The starting design is an antibody Fv modelled against DinB, a putative damage-inducible protein from Paenibacillus. Its heavy chain (HC) lies across the target's helices, while its light chain (LC) meets the C-terminal end. All structures and binding outcomes here come from computation, not measurement.

Target: MNHIIRIFDHMYWANTKIVHSLQAIEGDIEKLLRLFAHVLSAEKVWLTRINGKDASMISIWPDDFSLEECENIVQENNAGFMHYFKQHTDADLLNVISYRNSKGEGFNTTVYDILTQVSLHGSYHRGQLAALLRKEGIEPINTDYITFVRQLDDVGTNE

Starting design: VH: EVQLVESGGGLVQPGRSLRLSCAASGFDFIVYYMHWVRQVPGKGLEWVSGINPLSTSTGYVKSVKGRFTISRDNAKNSLYLQMNSLRAEDTALYYCVKQVFAMEVGNPLDSWGQGTLVTVSS VL: DIQMTQSPSTLSASVGDRVTITCRASQSVDDELAWYQQKPGKAPKFLIYKASNLARGTPSRFSGSGDGTEFSLTISSLQPDDFATYYCLESYSPPYTFGQGTKVEIK

In silico complex, binder last:
Amino acid sequence: MNHIIRIFDHMYWANTKIVHSLQAIEGDIEKLLRLFAHVLSAEKVWLTRINGKDASMISIWPDDFSLEECENIVQENNAGFMHYFKQHTDADLLNVISYRNSKGEGFNTTVYDILTQVSLHGSYHRGQLAALLRKEGIEPINTDYITFVRQLDDVGTNE
Amino acid sequence: EVQLVESGGGLVQPGRSLRLSCAASGFDFIVYYMHWVRQVPGKGLEWVSGINPLSTSTGYVKSVKGRFTISRDNAKNSLYLQMNSLRAEDTALYYCVKQVFAMEVGNPLDSWGQGTLVTVSS
Amino acid sequence: DIQMTQSPSTLSASVGDRVTITCRASQSVDDELAWYQQKPGKAPKFLIYKASNLARGTPSRFSGSGDGTEFSLTISSLQPDDFATYYCLESYSPPYTFGQGTKVEIK
Repeated sequence: MNHIIRIFDHMYWANTKIVHSLQAIEGDIEKLLRLFAHVLSAEKVWLTRINGKDASMISIWPDDFSLEECENIVQENNAGFMHYFKQHTDADLLNVISYRNSKGEGFNTTVYDILTQVSLHGSYHRGQLAALLRKEGIEPINTDYITFVRQLDDVGTNE
Repeated sequence: EVQLVESGGGLVQPGRSLRLSCAASGFDFIVYYMHWVRQVPGKGLEWVSGINPLSTSTGYVKSVKGRFTISRDNAKNSLYLQMNSLRAEDTALYYCVKQVFAMEVGNPLDSWGQGTLVTVSS
Repeated sequence: DIQMTQSPSTLSASVGDRVTITCRASQSVDDELAWYQQKPGKAPKFLIYKASNLARGTPSRFSGSGDGTEFSLTISSLQPDDFATYYCLESYSPPYTFGQGTKVEIK
């Protein structure tokens, strides 16, 4: 559990950095925002599924999210995953979630693999955002996991 | 090194307004929950207000709700407290405070500024 | 809102004494309890997080225990540097609540 929680702390840190980067851009951010909204919507779909609820009404490629809506969803998704971690144990990571894709095909996936997918999927698309920013001459903020680890608070033990 | 430097305190009459500022440095300000905590001289500590990294959620102690507004400017690494309709009971030393980031550590308030004194008196 | 009741309000002790300070919450705060030390004219110093974990720089004579509604801070052998006021803080849900403080004085 602690390793997964660390990974999701990175996800929250990384998504917050993306919002800050998008806030600083003058001009049209529609393509960047659509990609970022996909990251956040995918997080919400998986969070809904691991909570045993139907995610079929959630658009995974919303076209009209504002940056303000993305800001709210970053906070809501993080709160939802942190709440999930507070309510569950390591044994619960082995629970199998049954769901259907958009084509109606059924799948059975452990919570562990779902949480891993959420993290990897986010990092994949943040890489795409970085590439789009560089193509337009904008230096992207670094969202690598190791950069996050180097910046973590050292609050623990004096031993 | 984490540094939090408060300013904007002073002597004001009841019913007036003040705006407190906190300049932050030595850490990645934009990802941290930030808080104001106050202390009447010679008395205990009272949490006043908190704000999340993206300003989508704020909280207030009951006695200041509707009168105080917490805000932040992530581009300037700055935290603010707008204090309206001040009362004598708001007289206190006001601390700017950083919350720990990692869930495994919880939500303690780990780094504190030196405080800025607000005195509300006729 | 969560109420935090800290006891005693004042504690007189000698160097070398074992002292214990308690905090009680009006409802469960899980392990989201921290302890702070404050000396006159100074900002509070962060001592303990998650009820029992020593913050960086906290001497090993300090220990914390508890979960849910009842928590304690213990100093195993009081030193001259430990005469101060101690506060607990619950950070389970806003509004966050400090205990009213315990002043540890020389006897």

Numbering is sequential along each chain. HC F101 and M103 sit around target D9, HC L54 lies between two helices, and both chains enclose target V155. Each variant is made from, and compared with, the best design so far, called the template.

## Variant 1

Q: HC N52 hydrogen-bonds to target Q75. LC R56 forms a salt bridge with target D154 and backbone hydrogen bonds with V155 and G156. What does HC N52Y/LC R56F do?

A: It is predicted to bind far more weakly. No reliable complex emerges, but the aromatic rings may be poor substitutes for polar contacts.

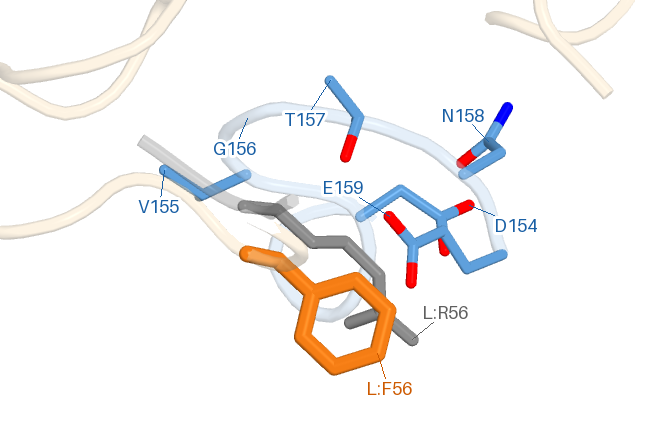
LC R56F near target D154 to E159, with the old side chain gray, the new one orange and target residues blue. Throughout, dashed lines are the polar contacts of just the one model drawn; the discussion ignores those that don't recur across predictions.

## Variant 2

Q: HC K98 pairs with target D153, while HC F101 rests against target D9, Y12, W13 and F148. How does HC K98N/F101M fare?

A: It performs about the same in silico, so the template stays. HC N98 has no steady partner, and M101 only grazes target D9 and Y12. New contacts from HC A102 and E104 to target D9 may offset the losses.

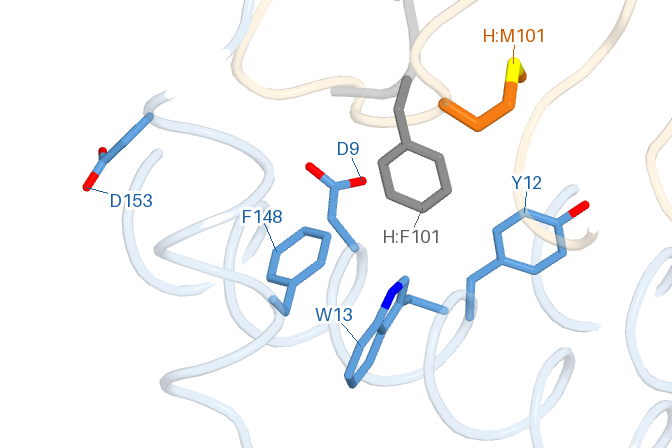
HC F101M beside target D9, Y12, W13, F148 and D153.

## Variant 3

Q: HC K98 and E104 form salt bridges with target D153 and R6 respectively, and LC A55 brushes target V155 and G156. What follows from HC K98Y/HC E104R/LC A55E?

A: The variant underperforms heavily in silico and cannot be placed confidently. Removing both bridges and putting arginine near target R6 could explain this.

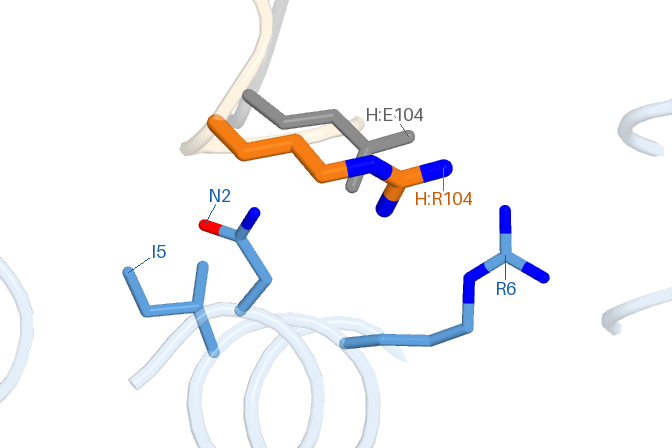
HC E104R near target N2, I5 and R6.

## Variant 4

Q: HC V105 touches target V155, and HC D110 sits near the like-charged target D153. What about HC V105P/D110E?

A: Predicted binding is much weaker, and the pose is uncertain. Proline may distort the loop, while glutamate keeps the potentially repulsive charge.

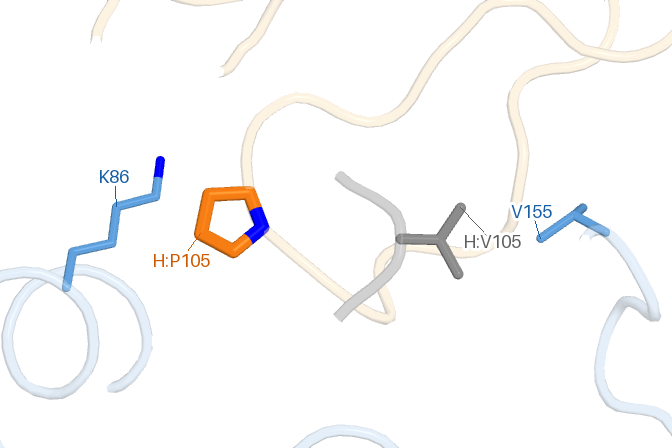
HC V105P, laid onto the earlier design's pose, with target K86 and V155.

## Variant 5

Q: HC N52 hydrogen-bonds to target Q75, and HC T56 lies against target E71, N72 and Q75. What happens with HC N52D/T56K?

A: It is predicted to bind more tightly and becomes the template. HC D52 still touches target Q75 but loses the hydrogen bond. HC K56 keeps threonine's contacts and adds a salt bridge to target E71. Lysine plausibly suits this acidic patch, though the two mutations are not separated.

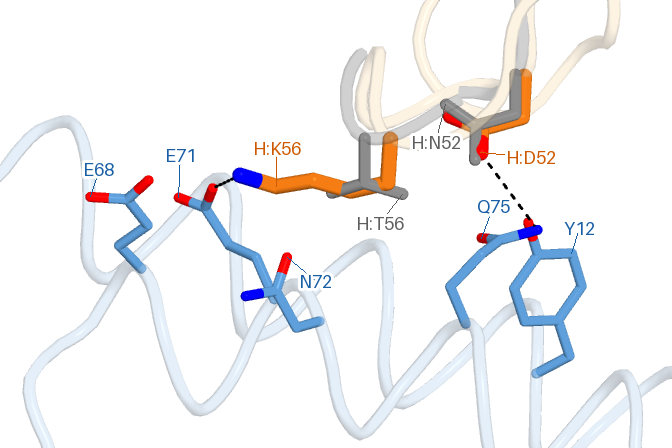
HC N52D/T56K with target Y12, E68, E71, N72 and Q75.

## Variant 6

Q: HC L54 contacts target T16, V19, E71 and V74; HC V100 meets target D153 and V155; HC M103 reaches target I5, M82 and K86. How does HC L54K/V100N/M103I compare?

A: It underperforms by a wide margin in silico, with no dependable pose. Two nonpolar side chains turn polar and a flexible one becomes branched, any of which might spoil the fit.

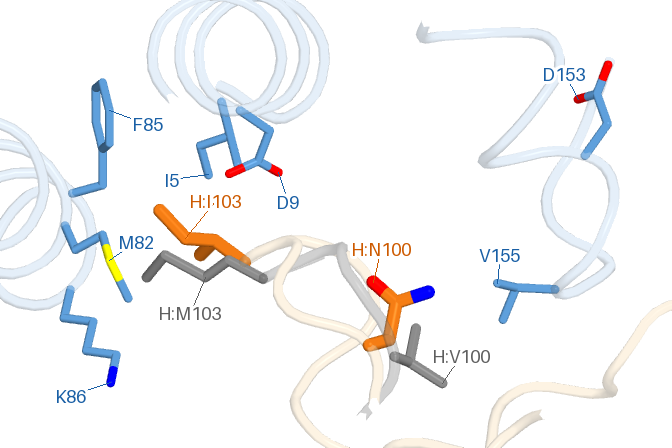
HC V100N/M103I with target I5, D9, M82, F85, K86, D153 and V155.

## Variant 7

Q: HC F101 touches target Y12, W13 and F148, HC E104 pairs with target R6, and HC D110 remains near target D153. What does HC F101I/E104S/D110N do?

A: It outperforms the template in silico, and all three mutations carry forward. HC I101 retains contact with target Y12, while HC S104 hydrogen-bonds to target R6 and D9. HC N110 only skims target D154 and V155. Shedding negative charges near target D9 and D153 may ease repulsion, but no single mutation can take the credit.

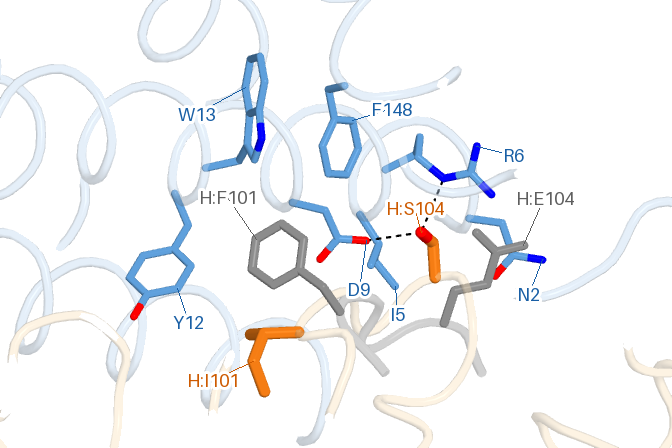
HC F101I/E104S with target R6, D9, Y12, W13 and F148.

## Variant 8

Q: HC Y33 lightly touches target Y12 and Q75, and HC S104 hydrogen-bonds to target R6 and D9. What results from HC Y33P/S104G?

A: The variant is predicted to bind much more weakly. HC P33 makes no lasting contact, and G104 keeps only the backbone bond to target D9. Losing the serine hydroxyl may matter, as may altered loop shapes.

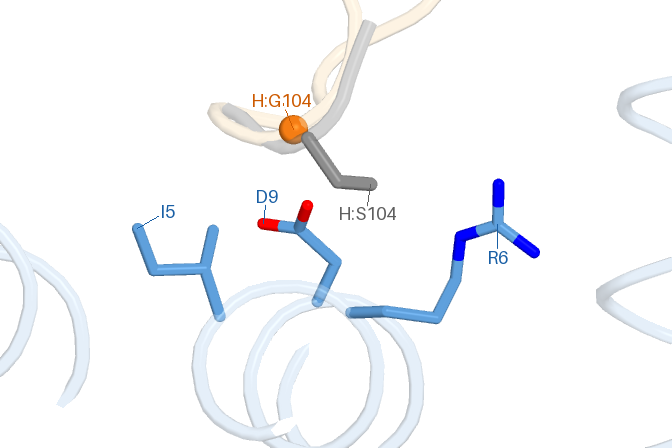
HC S104G beside target I5, R6 and D9.

## Variant 9

Q: HC D28 forms a salt bridge with target K17, and HC L54 nestles against target T16, V19, H20 and E71. How does HC D28A/L54A fare?

A: In silico it underperforms badly, and its placement is unreliable. Alanine probably replaces neither the charge pairing nor leucine's nonpolar bulk.

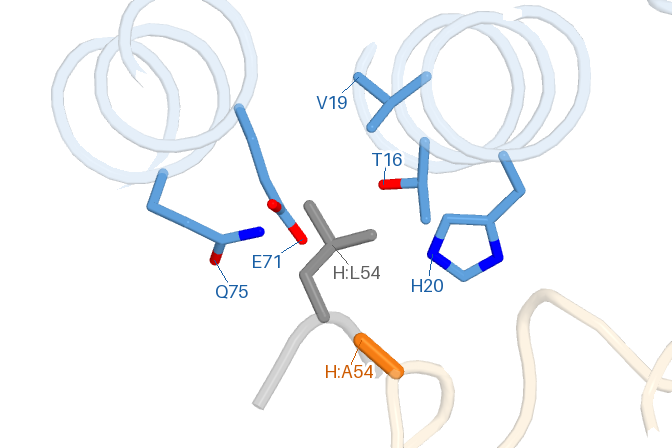
HC L54A with target T16, V19, H20, E71 and Q75.

## Variant 10

Q: HC V100 leans on target V155. What does HC V100P do alone?

A: It is predicted to bind more tightly and becomes the template. Proline only grazes target L152 and V155, so its own contacts do not explain the gain. It may stiffen the loop in a useful shape. Elsewhere contacts shift: HC P53 gains target Y12, while HC L54 loses target H20 and E71.

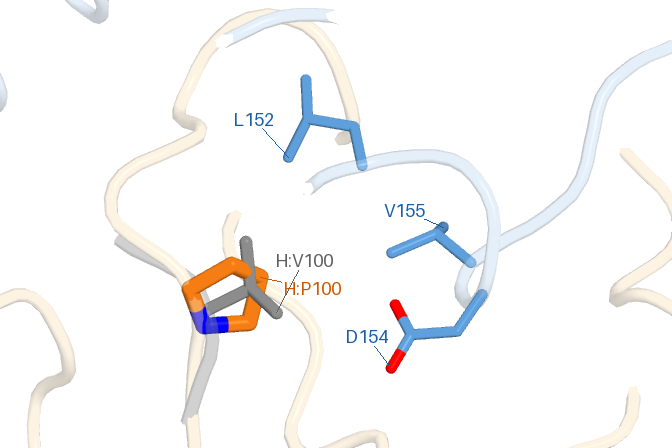
HC V100P near target L152, D154 and V155.

## Variant 11

Q: HC I101 now contacts target D9, Y12 and W13. What happens with HC I101Y?

A: It underperforms in silico. Of those partners, tyrosine keeps only Y12, and HC S104 loses a backbone hydrogen bond to target N2. The larger, hydroxyl-tipped ring may nudge the loop out of position.

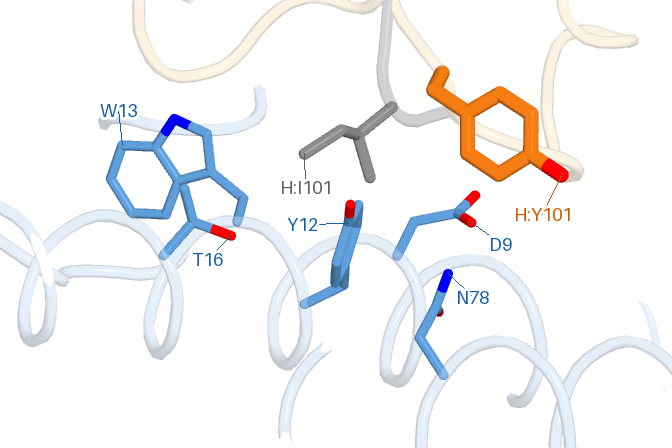
HC I101Y with target D9, Y12, W13, T16 and N78.

## Variant 12

Q: HC I101 touches target D9, Y12 and W13, while HC S104 hydrogen-bonds to target N2, R6 and D9. What if HC I101F/S104E restores the starting residues?

A: Predicted binding is far weaker. Phenylalanine adds contact with target F148, but glutamate trades serine's hydrogen bonds for a salt bridge with target R6. That trade, close to acidic target D9, may be the cost, although the ring could also contribute.

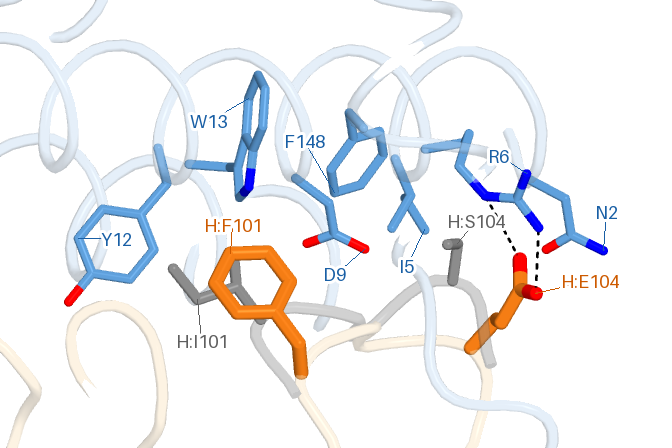
HC I101F/S104E with target N2, R6, D9, Y12, W13 and F148.

## Variant 13

Q: HC I30 touches target H20, HC S111 brushes target D154, and LC Y49 covers target V155 and G156, hydrogen-bonding to the latter's backbone. How does HC I30S/HC S111M/LC Y49K compare?

A: It underperforms sharply in silico. HC S30 still meets target H20 and HC M111 reaches target N158, but LC K49 retains only target V155. Losing tyrosine's hold on the target's tail is one possible cause, and HC contacts with target Y12 and T16 are also lost.

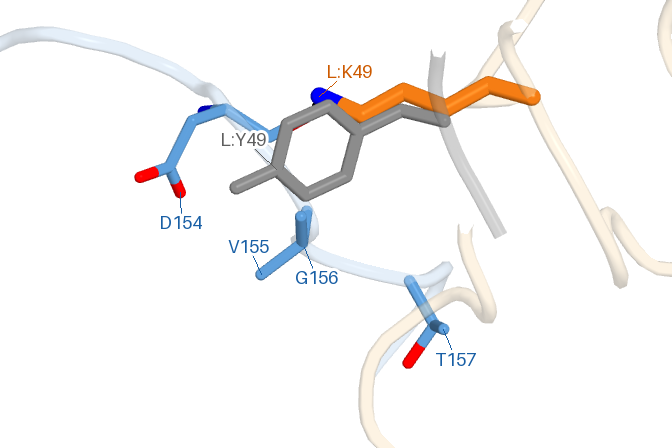
LC Y49K beside target D154, V155, G156 and T157.

## Variant 14

Q: HC V31 contacts target W13, T16 and K17; HC K56 bonds with target E71 and N72; HC A102 skims target D9 and L152. What follows from HC V31T/K56T/A102T?

A: It is predicted to bind more weakly. HC T31 loses target T16, and HC T56 stays in contact but gives up the salt bridge and hydrogen bond. HC T102 meets target D9 and F148, apparently without making up the difference.

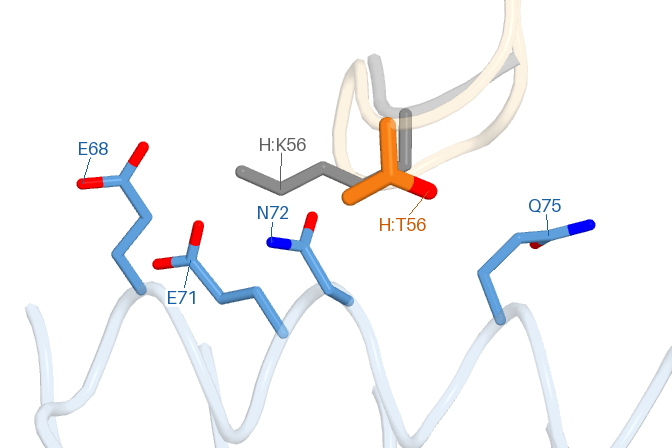
HC K56T with target E68, E71, N72 and Q75.

## What the target favors

The best design is variant 10, carrying HC N52D/T56K/V100P/F101I/E104S/D110N. It is predicted to bind far more tightly than the start, with a confidently modelled interface.

Final design: VH: EVQLVESGGGLVQPGRSLRLSCAASGFDFIVYYMHWVRQVPGKGLEWVSGIDPLSKSTGYVKSVKGRFTISRDNAKNSLYLQMNSLRAEDTALYYCVKQPIAMSVGNPLNSWGQGTLVTVSS VL: DIQMTQSPSTLSASVGDRVTITCRASQSVDDELAWYQQKPGKAPKFLIYKASNLARGTPSRFSGSGDGTEFSLTISSLQPDDFATYYCLESYSPPYTFGQGTKVEIK

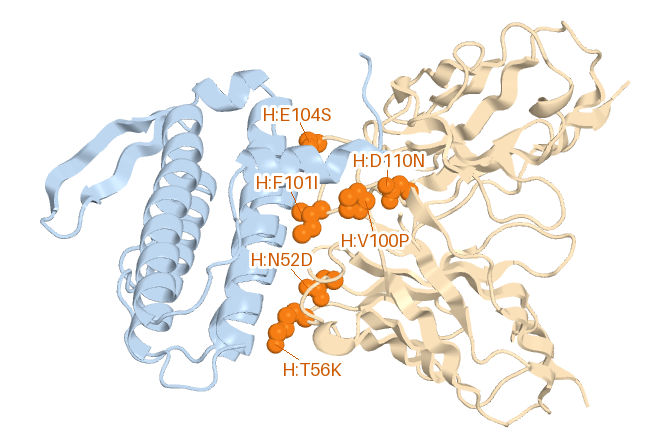
The final complex, with the target pale blue, the binder pale orange and side chains that differ from the start as orange spheres.

In the third HC loop, the predictions favor proline over valine at 100 and isoleucine over tyrosine at 101, the only choices tested singly. Grouped mutations suggest a small hydrogen-bonding side chain at HC 104 for target R6 and D9, a neutral amide at HC 110 beside target D153 and D154, and lysine at HC 56 facing target E71.

The favored design also keeps nonpolar HC V31, L54 and M103 against the helices, acidic HC D28 opposite target K17, and LC Y49 and R56 along the tail. The predictions argue against shrinking or charging HC 54, glycine or charged residues at HC 104, and proline at HC 33 or 105, though each warning rests on variants with several mutations.